Improving a nanobody against an acyl carrier protein

The starting design was a nanobody that sat against a helix and the preceding loop of an acyl carrier protein from Streptosporangiaceae, using its framework as well as all three CDR loops. All structures and binding effects described here were computed, and none was measured in a laboratory.

Target sequence: MQKFTLDDLKRVVGKCLGASEAAELTEESADTPFEKLGLDSLARYEVVTVIQEELRLPIPDDDVDQMATARMVLDYVNGRLAGVAP

Starting nanobody: QVQLQESGGGLVQAGGSLRLSCAASGRTFGIIREGWFRKAPGKEREFVAAINLSRGTTYYADSVKGRFAFSRDNAKNTVYLQMNSLKPEDTAVYYCVAIQRSGGSRDGRDKLEYWGQGTQVTVSS

Predicted complex (target, then binder):
């Protein structure tokens, strides 16, 4: 059971959206809203869907709507993984 | 520039079906994702369904999984949303969205977002 890292998120974004979009995600941009990084209205739902599938971790749509930054995604997923793996 | 034209909305009894269409016209090259959102009065707009055109995969909101099916006719630049087993809670204006990679971006990261005018779906009990 590994932590879900920024590099993991970048890999998923690269797979879903492309290298340009993945390159926007850095430690410096982790608290920048996805909208400001040029990620479109649909991108968040696709990325989180892939995360759910890869980690077998259900994420309610209402929670996806609240994850507006890379840090929020990382914190959410890691919080769920910690709760699953005591 | 892309224009999106929705059609297929209307009034239907609970348990019934409708098929929404969204035809894209204009400079449609470079569209990479398409999808549907819906807005009911007094509620925030919510995601319904979408497709990633480069991966060929579709995604659905949990509230519509198993009832709605997204499809696309590439030759016509048209997406469809087949809505089955409709419930009063599905009543909303449905909007088509298309995401196009900007040809004017120096680094290729800019996206253009196009929204249709919306089509009303009303599901009576």
């Amino acid at each position: 059971m590994q932590k879900f890292t920024l590099d993991d998120l970048k890999r998923v974004v690269g797979k879903c959206l492309g290298a340009s979009e993945a390159a926007e995600l850095t430690e410096e941009s982790a608290d920048t809203p996805f909208e400001k990084l040029g990620l479109d209205s649909l991108a968040r739902y696709e990325v989180v869907t892939v995360i759910q599938e890869e980690l077998r971790l259900p994420i309610p749509d209402d929670d996806v709507d609240q994850m507006a930054t890379a840090r929020m995604v990382l914190d959410y997923v890691n919080g769920r993984l910690a709760g699953v793996a005591p | 520039q892309v224009q999106l034209q929705e059609s297929g909305g209307g009034l239907v009894q609970a348990g019934g079906s409708l098929r929404l269409s969204c035809a894209a016209s204009g400079r449609t090259f470079g569209i990479i994702r398409e999808g549907w959102f819906r807005k009911a009065p007094g509620k925030e707009r919510e995601f319904v369904a979408a497709i990633n055109l480069s991966r060929g995969t579709t995604y659905y909101a949990d509230s519509v999984k198993g009832r709605f099916a997204f499809s696309r006719d590439n030759a016509k630049n048209t997406v469809y949303l087949q809505m089955n087993s409709l419930k009063p809670e599905d009543t909303a204006v449905y909007y088509c969205v298309a995401i196009q990679r900007s040809g004017g971006s120096r680094d290729g990261r800019d996206k253009l977002e196009y929204w249709g005018q919306g089509t009303q779906v009303t599901v009576s009990s």

Residues are numbered sequentially along each chain, without an antibody numbering scheme. The target's L42 lay at the centre of the interface, surrounded by the binder's R33, F37, F47, A50 and V97. On either side were acidic target residues: D40 paired with the binder's R33, and E46 with its N52, R55 and Y59. Each step changed the template, meaning the best design so far, and was judged against it.

The E113Q variant, modelled with the target, was seemingly a weaker binder and was set aside. In CDR3, glutamate and glutamine both hydrogen-bonded to the target's S41, including its backbone. The contacts therefore did not explain the loss, although removing the negative charge may have mattered.

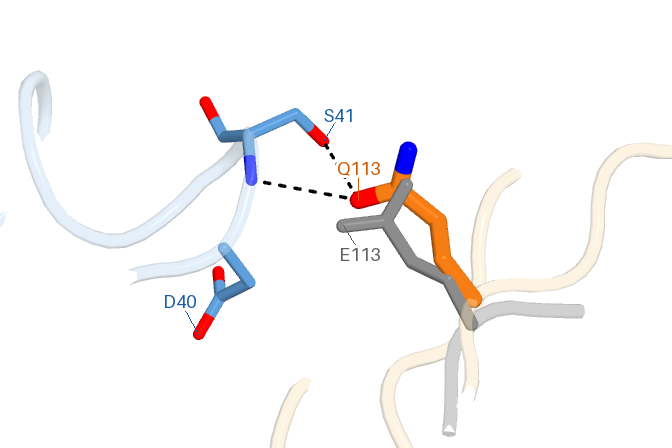
E113Q near target D40 and S41, with the old side chain gray, the new one orange and target residues blue. These views use one predicted model apiece and draw its polar contacts as dashes; only those that persist from model to model count as bonds in the text.

Variant N52Y/Y59F behaved in the prediction as a badly compromised binder. Both CDR2 residues had hydrogen-bonded to the target's E46, and N52 also to the backbone of its C16. The variant could not be placed reliably, so its contacts were unknown. A tyrosine may have been too large for the asparagine's space, but the pair did not separate the two effects.

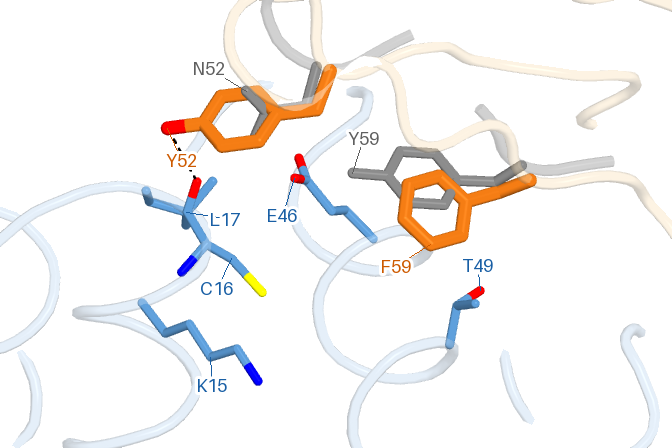
N52Y/Y59F with target K15, C16, L17, E46 and T49.

With G103P/D107S in place, the binder was predicted to hold the target much as before, and the template stayed. Both positions lay in CDR3. Neither glycine nor proline at 103 made a lasting contact, and aspartate and serine at 107 merely grazed the target's S20, so there was probably little to gain or lose.

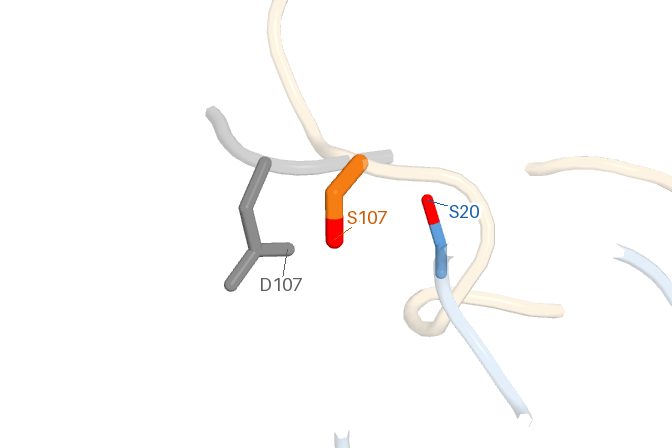
D107S beside target S20.

The R33W/K111Y change seemed to hurt predicted binding severely. R33, in CDR1, had formed a salt bridge with the target's D40 and rested against L42, while K111, in CDR3, had paired with the target's E21. Two flexible, charged side chains became bulky aromatics, and no trustworthy complex emerged.

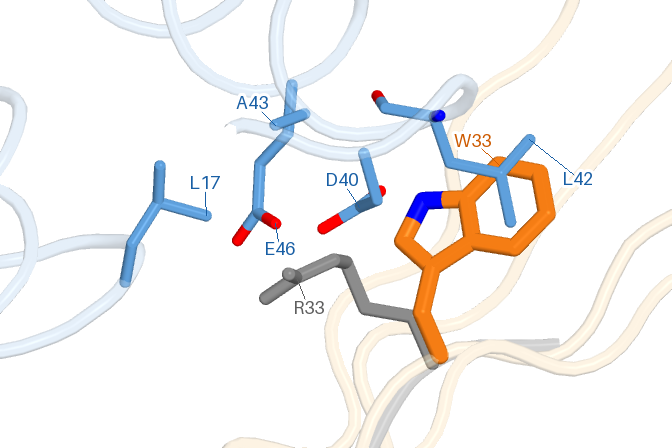
R33W laid onto the earlier design's pose, with target L17, D40, L42, A43 and E46.

Checked in silico, T57S/K111Y looked like a wash and was not kept. Threonine and serine at CDR2 position 57 only brushed the target's E46. Y111 gave up the salt bridge to E21 but lay along the target's G38, L39 and D40 and hydrogen-bonded to the L39 backbone, plausibly an even trade. Tolerance of Y111 here pointed to R33W as the likelier problem in the previous step.

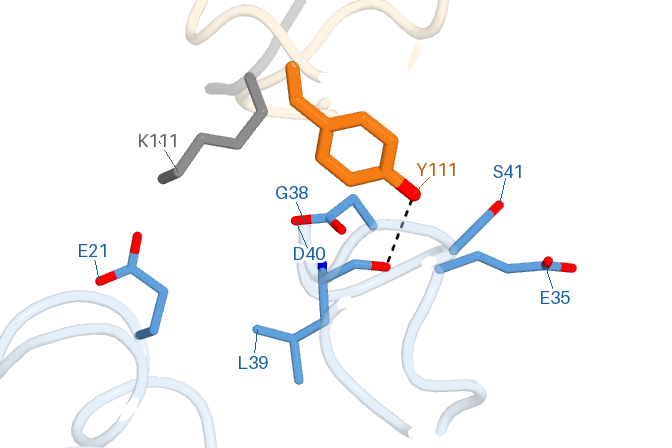
K111Y with target E21, E35, G38, L39, D40 and S41.

The modelled I99V/D107G variant was seemingly no different as a binder, so the template stood. In CDR3, the shorter V99 still leaned on the target's D40, and G107 stayed at the fringe near S20 and E24. The binder's R101 gained a salt bridge to the target's E21, and its K111 a hydrogen bond to the G38 backbone. New contacts alone were evidently no guarantee of improvement.

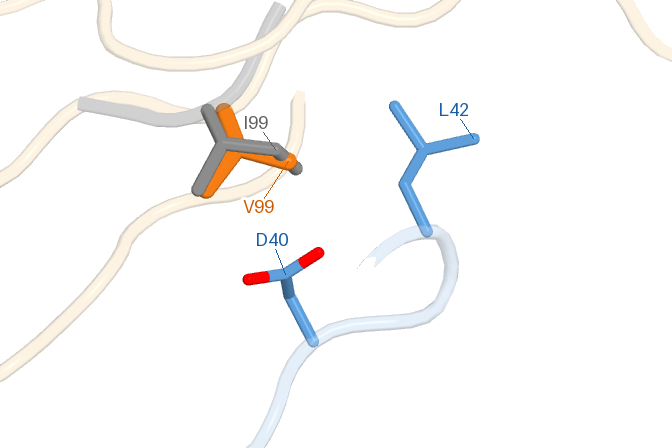
I99V next to target D40 and L42.

Variant I31R/Y59F behaved as an improved binder in the prediction and became the template. Position 31, in CDR1, had no persistent target contact before or after. F59 lost the tyrosine's hydrogen bond to the target's E46 but kept touching E46 and T49, and added Y45. A nonpolar ring may have suited this helix face better, or the arginine may have helped from a distance against an acidic target, so neither change could take sole credit. The result also cast suspicion on N52Y in the earlier pair.

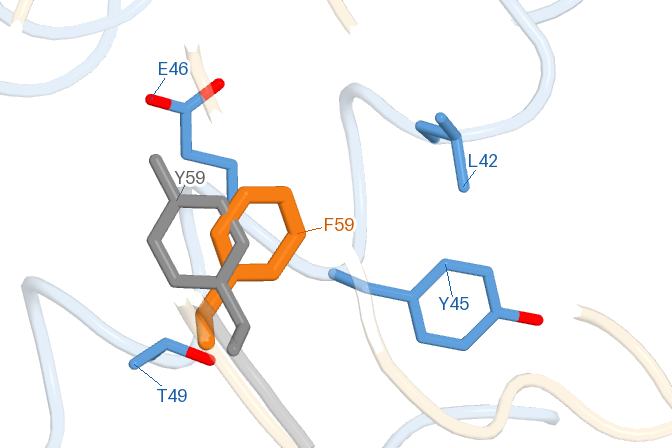
Y59F with target L42, Y45, E46 and T49.

With F59H, the binder was predicted to hold the target more loosely, and phenylalanine stayed. Histidine still touched the target's E46 and T49 but no longer reached Y45. Its smaller, more polar ring probably covered this surface less well.

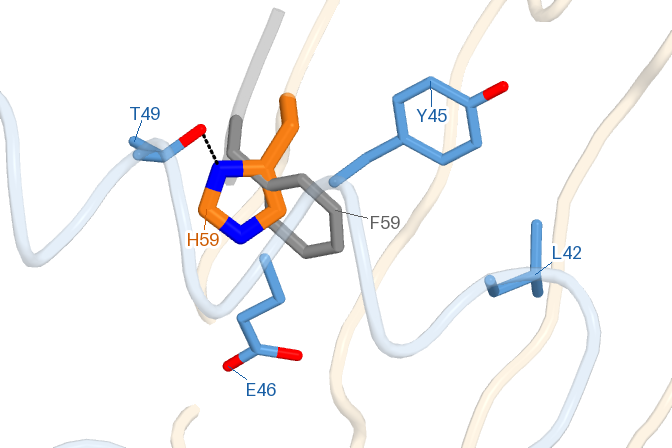
F59H with target L42, Y45, E46 and T49.

The T57F change seemed to help predicted binding and was carried forward. Threonine had scarcely reached the target's E46, whereas phenylalanine spread across E46, T49, V50 and E53. The ring probably buried an unused stretch of helix, including the valine and the nonpolar parts of its neighbours. As a single change, it could be credited with the gain.

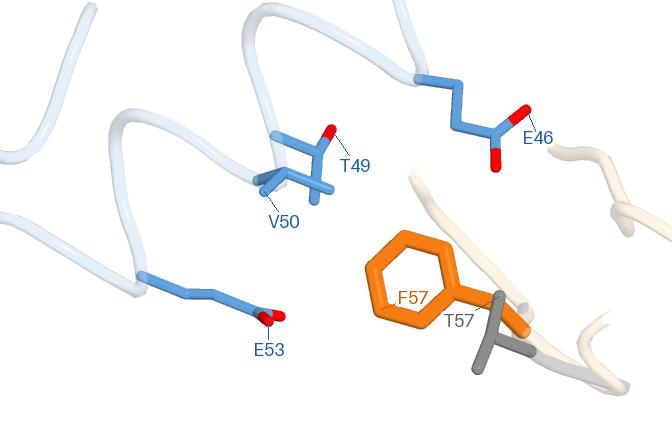
T57F with target E46, T49, V50 and E53.

In silico, D107P/R109F looked about even with the template, which was retained. In that template, the backbone of D107 hydrogen-bonded to the target's S20, and R109 formed a salt bridge with E24. Both links disappeared, while F109 settled against the target's G38 and the binder's K111 paired with D40. This edge of CDR3 appeared able to exchange one set of contacts for another.

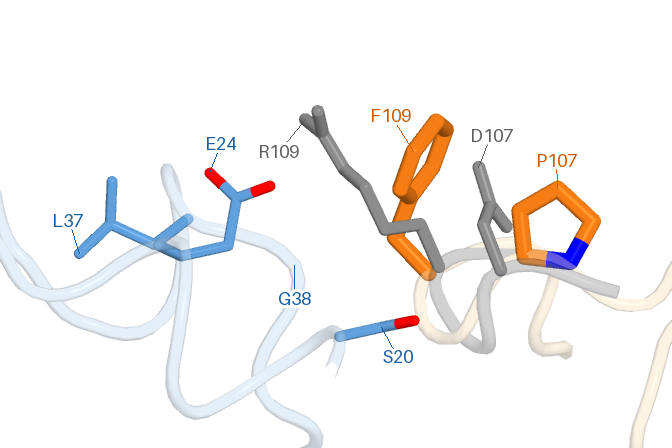
D107P/R109F with target S20, E24, L37 and G38.

The F57S/F59Y variant was seemingly a far weaker binder when modelled. Serine gave up the ring's broad coverage of the target helix and only skimmed E46. Y59 touched the same target residues as F59, without recovering its original hydrogen bond. The binder's R33 also lost a salt bridge to the target's E46, and its V97 lost touch with L42. Removing the ring at 57 was the likelier cause, although Y59 may have contributed.

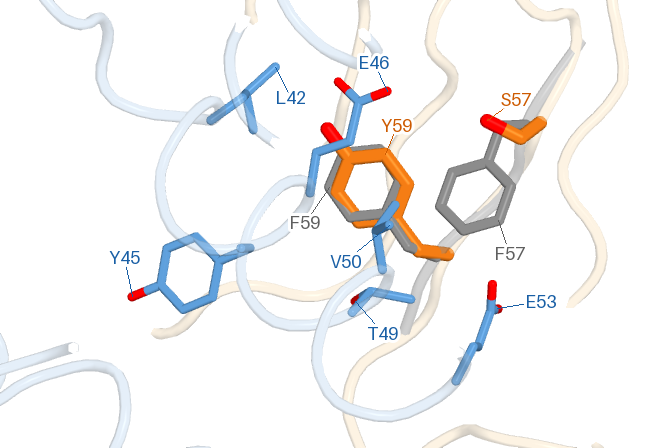
F57S/F59Y with target L42, Y45, E46, T49, V50 and E53.

Variant I99P behaved as a heavily compromised binder in the model. Proline kept the contact with the target's D40 and added L42, but the nanobody shifted. Its R55 and F57 both lost hold of the target's E46, and its E113 came close to the similarly charged D40. Since valine had been tolerated here, proline's constraint on the backbone was a plausible cause.

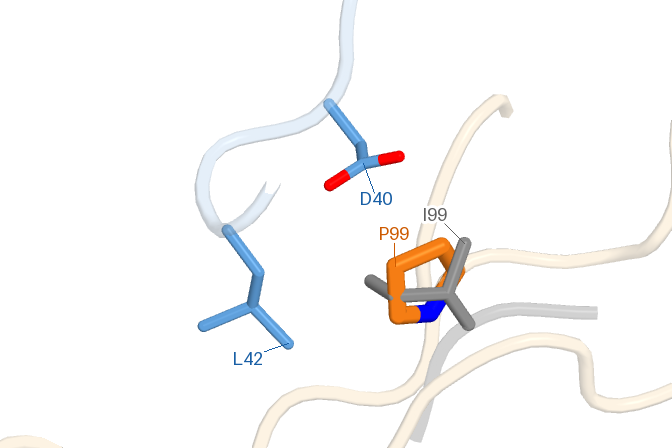
I99P next to target D40 and L42.

With R33Y, the binder was expected to hold the target far more loosely. In the current template, R33 bridged the target's D40 and E46, hydrogen-bonded to the C16 backbone and touched L17 and L42. The tyrosine variant yielded no dependable placement. Together with the tryptophan result, this suggested that a large, rigid ring fitted poorly in this crowded polar site.

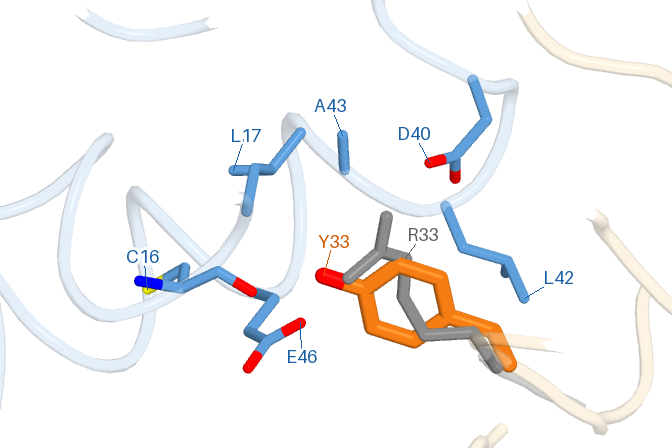
R33Y laid onto the earlier design's pose, with target C16, L17, D40, L42, A43 and E46.

The A50F change seemed to do serious harm to predicted binding. Alanine, in CDR2, had touched only the target's L42, and phenylalanine reached Y45 and E46 as well. However, the binder's F57 lost contact with E46, and its R55 moved off the target's K15. Whereas position 57 apparently had room for a ring, one at this central position probably wedged the surfaces apart.

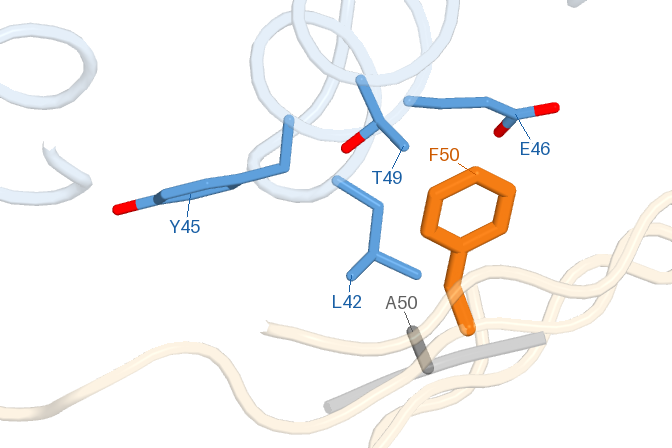
A50F with target L42, Y45, E46 and T49.

Checked in silico, N52S/I99V looked like a major downgrade. Serine kept the hydrogen bond to the target's E46 but lost the one to the C16 backbone, while V99 still touched D40. The binder's R33 and A50 also left the target's L42, and its R55 lost the E46 salt bridge. Given the earlier tolerance of V99, the likelier explanation was that serine was too short to link both target residues.

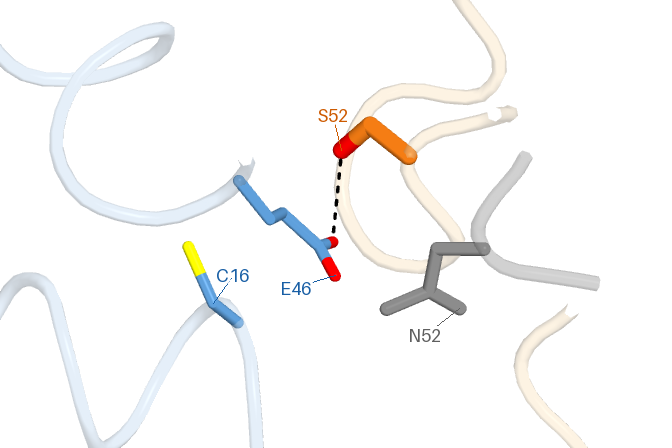
N52S with target C16 and E46.

The modelled R55P variant was seemingly a much weaker binder. This CDR2 arginine had formed a salt bridge with the target's E46 and lay against K15 despite their shared positive charge. With proline, the prediction did not settle on a convincing complex. Losing the bridge, distorting the loop, or both could have been responsible.

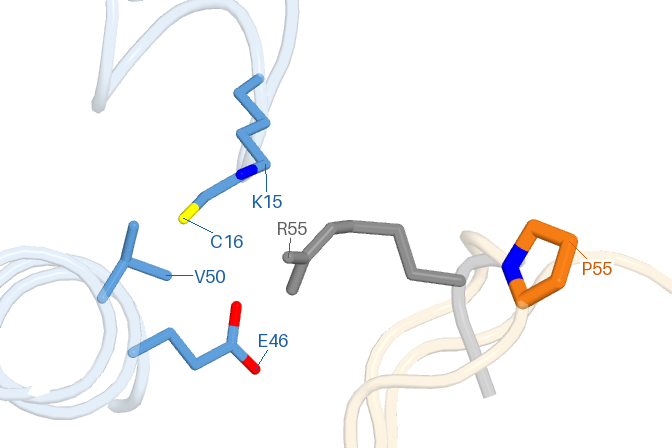
R55P with target K15, C16, E46 and V50.

Variant E34L behaved computationally as a severely compromised binder. The CDR1 glutamate had only glanced off the target's L42, yet the leucine variant could not be positioned with any certainty. So slight a contact did not explain the result. E34 may instead have supported the binder's own structure around R33.

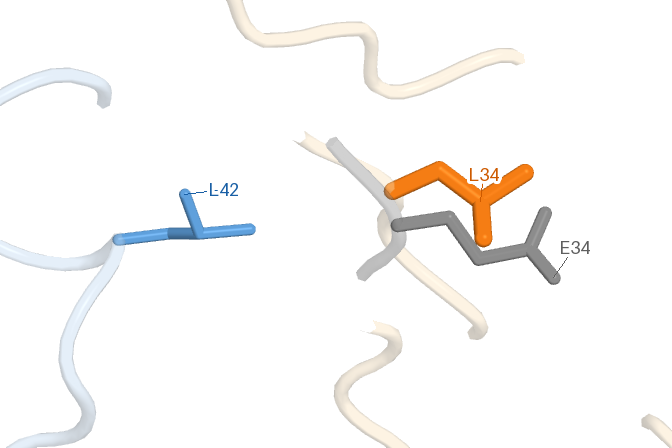
E34L near target L42.

With R33H/S54R, the binder was predicted to hold the target more tightly, and this variant became the template. H33 replaced the arginine's salt bridges with hydrogen bonds to the same target residues, D40 and E46, and nestled against D40, L42 and A43, giving up C16 and L17. A compact polar ring apparently fitted where larger aromatics had not. In CDR2, S54 had made no regular contact, and R54 just reached the target's L17 and G18. Its charge may also have helped, so the gain belonged to the pair.

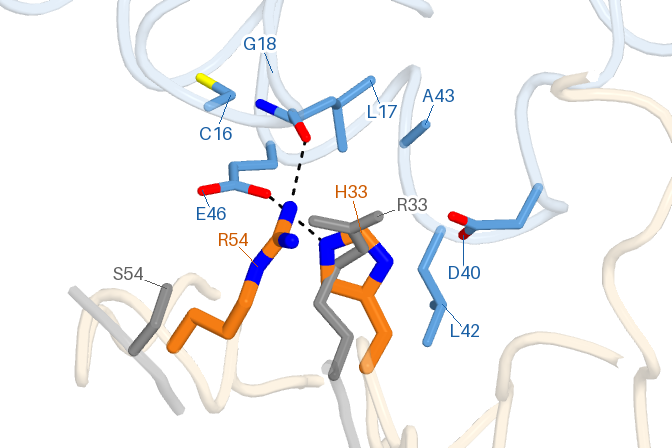
R33H/S54R with target C16, L17, G18, D40, L42, A43 and E46.

That design was the best overall. Carrying I31R, R33H, S54R, T57F and Y59F, it was predicted to bind far better than the start, and its interface was modelled with confidence.

Final nanobody: QVQLQESGGGLVQAGGSLRLSCAASGRTFGRIHEGWFRKAPGKEREFVAAINLRRGFTFYADSVKGRFAFSRDNAKNTVYLQMNSLKPEDTAVYYCVAIQRSGGSRDGRDKLEYWGQGTQVTVSS

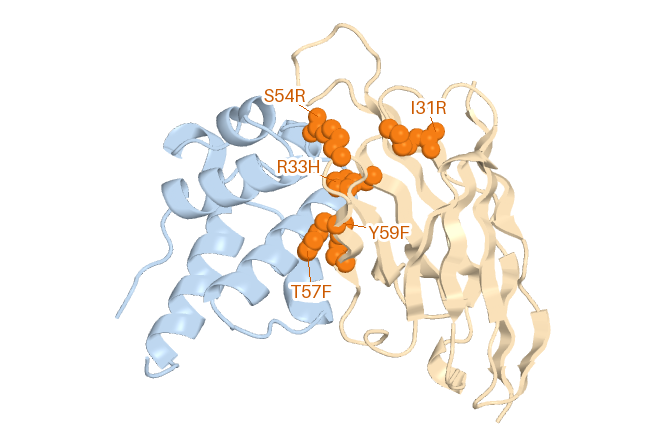
The final complex, with the target pale blue, the binder pale orange and side chains that differ from the start as orange spheres.

The predictions favored a close nonpolar fit around the target's L42 and Y45, supplied by the binder's F37, F47, V97 and a small A50. Along the target helix from Y45 to E53, they favored phenylalanines at binder positions 57 and 59, with the clearest evidence at 57. The target's D40 and E46 were best served by polar partners of the right size: histidine or arginine at 33, asparagine at 52 to link E46 with the C16 backbone, and arginine at 55. Glutamate was preferred at binder position 113, facing the target's S41, and at 34, for reasons the contacts left open.

The predictions argued against large rings at binder positions 33, 50 and probably 52, proline at 55 or 99, histidine at 59, and probably shortened side chains at 52 or 57. The changes tried at CDR3 positions 103, 107, 109 and 111 could be accommodated but brought no gain. Overall, this target appeared to reward covering more of its helix while keeping the snug fit around L42 and the polar network at E46.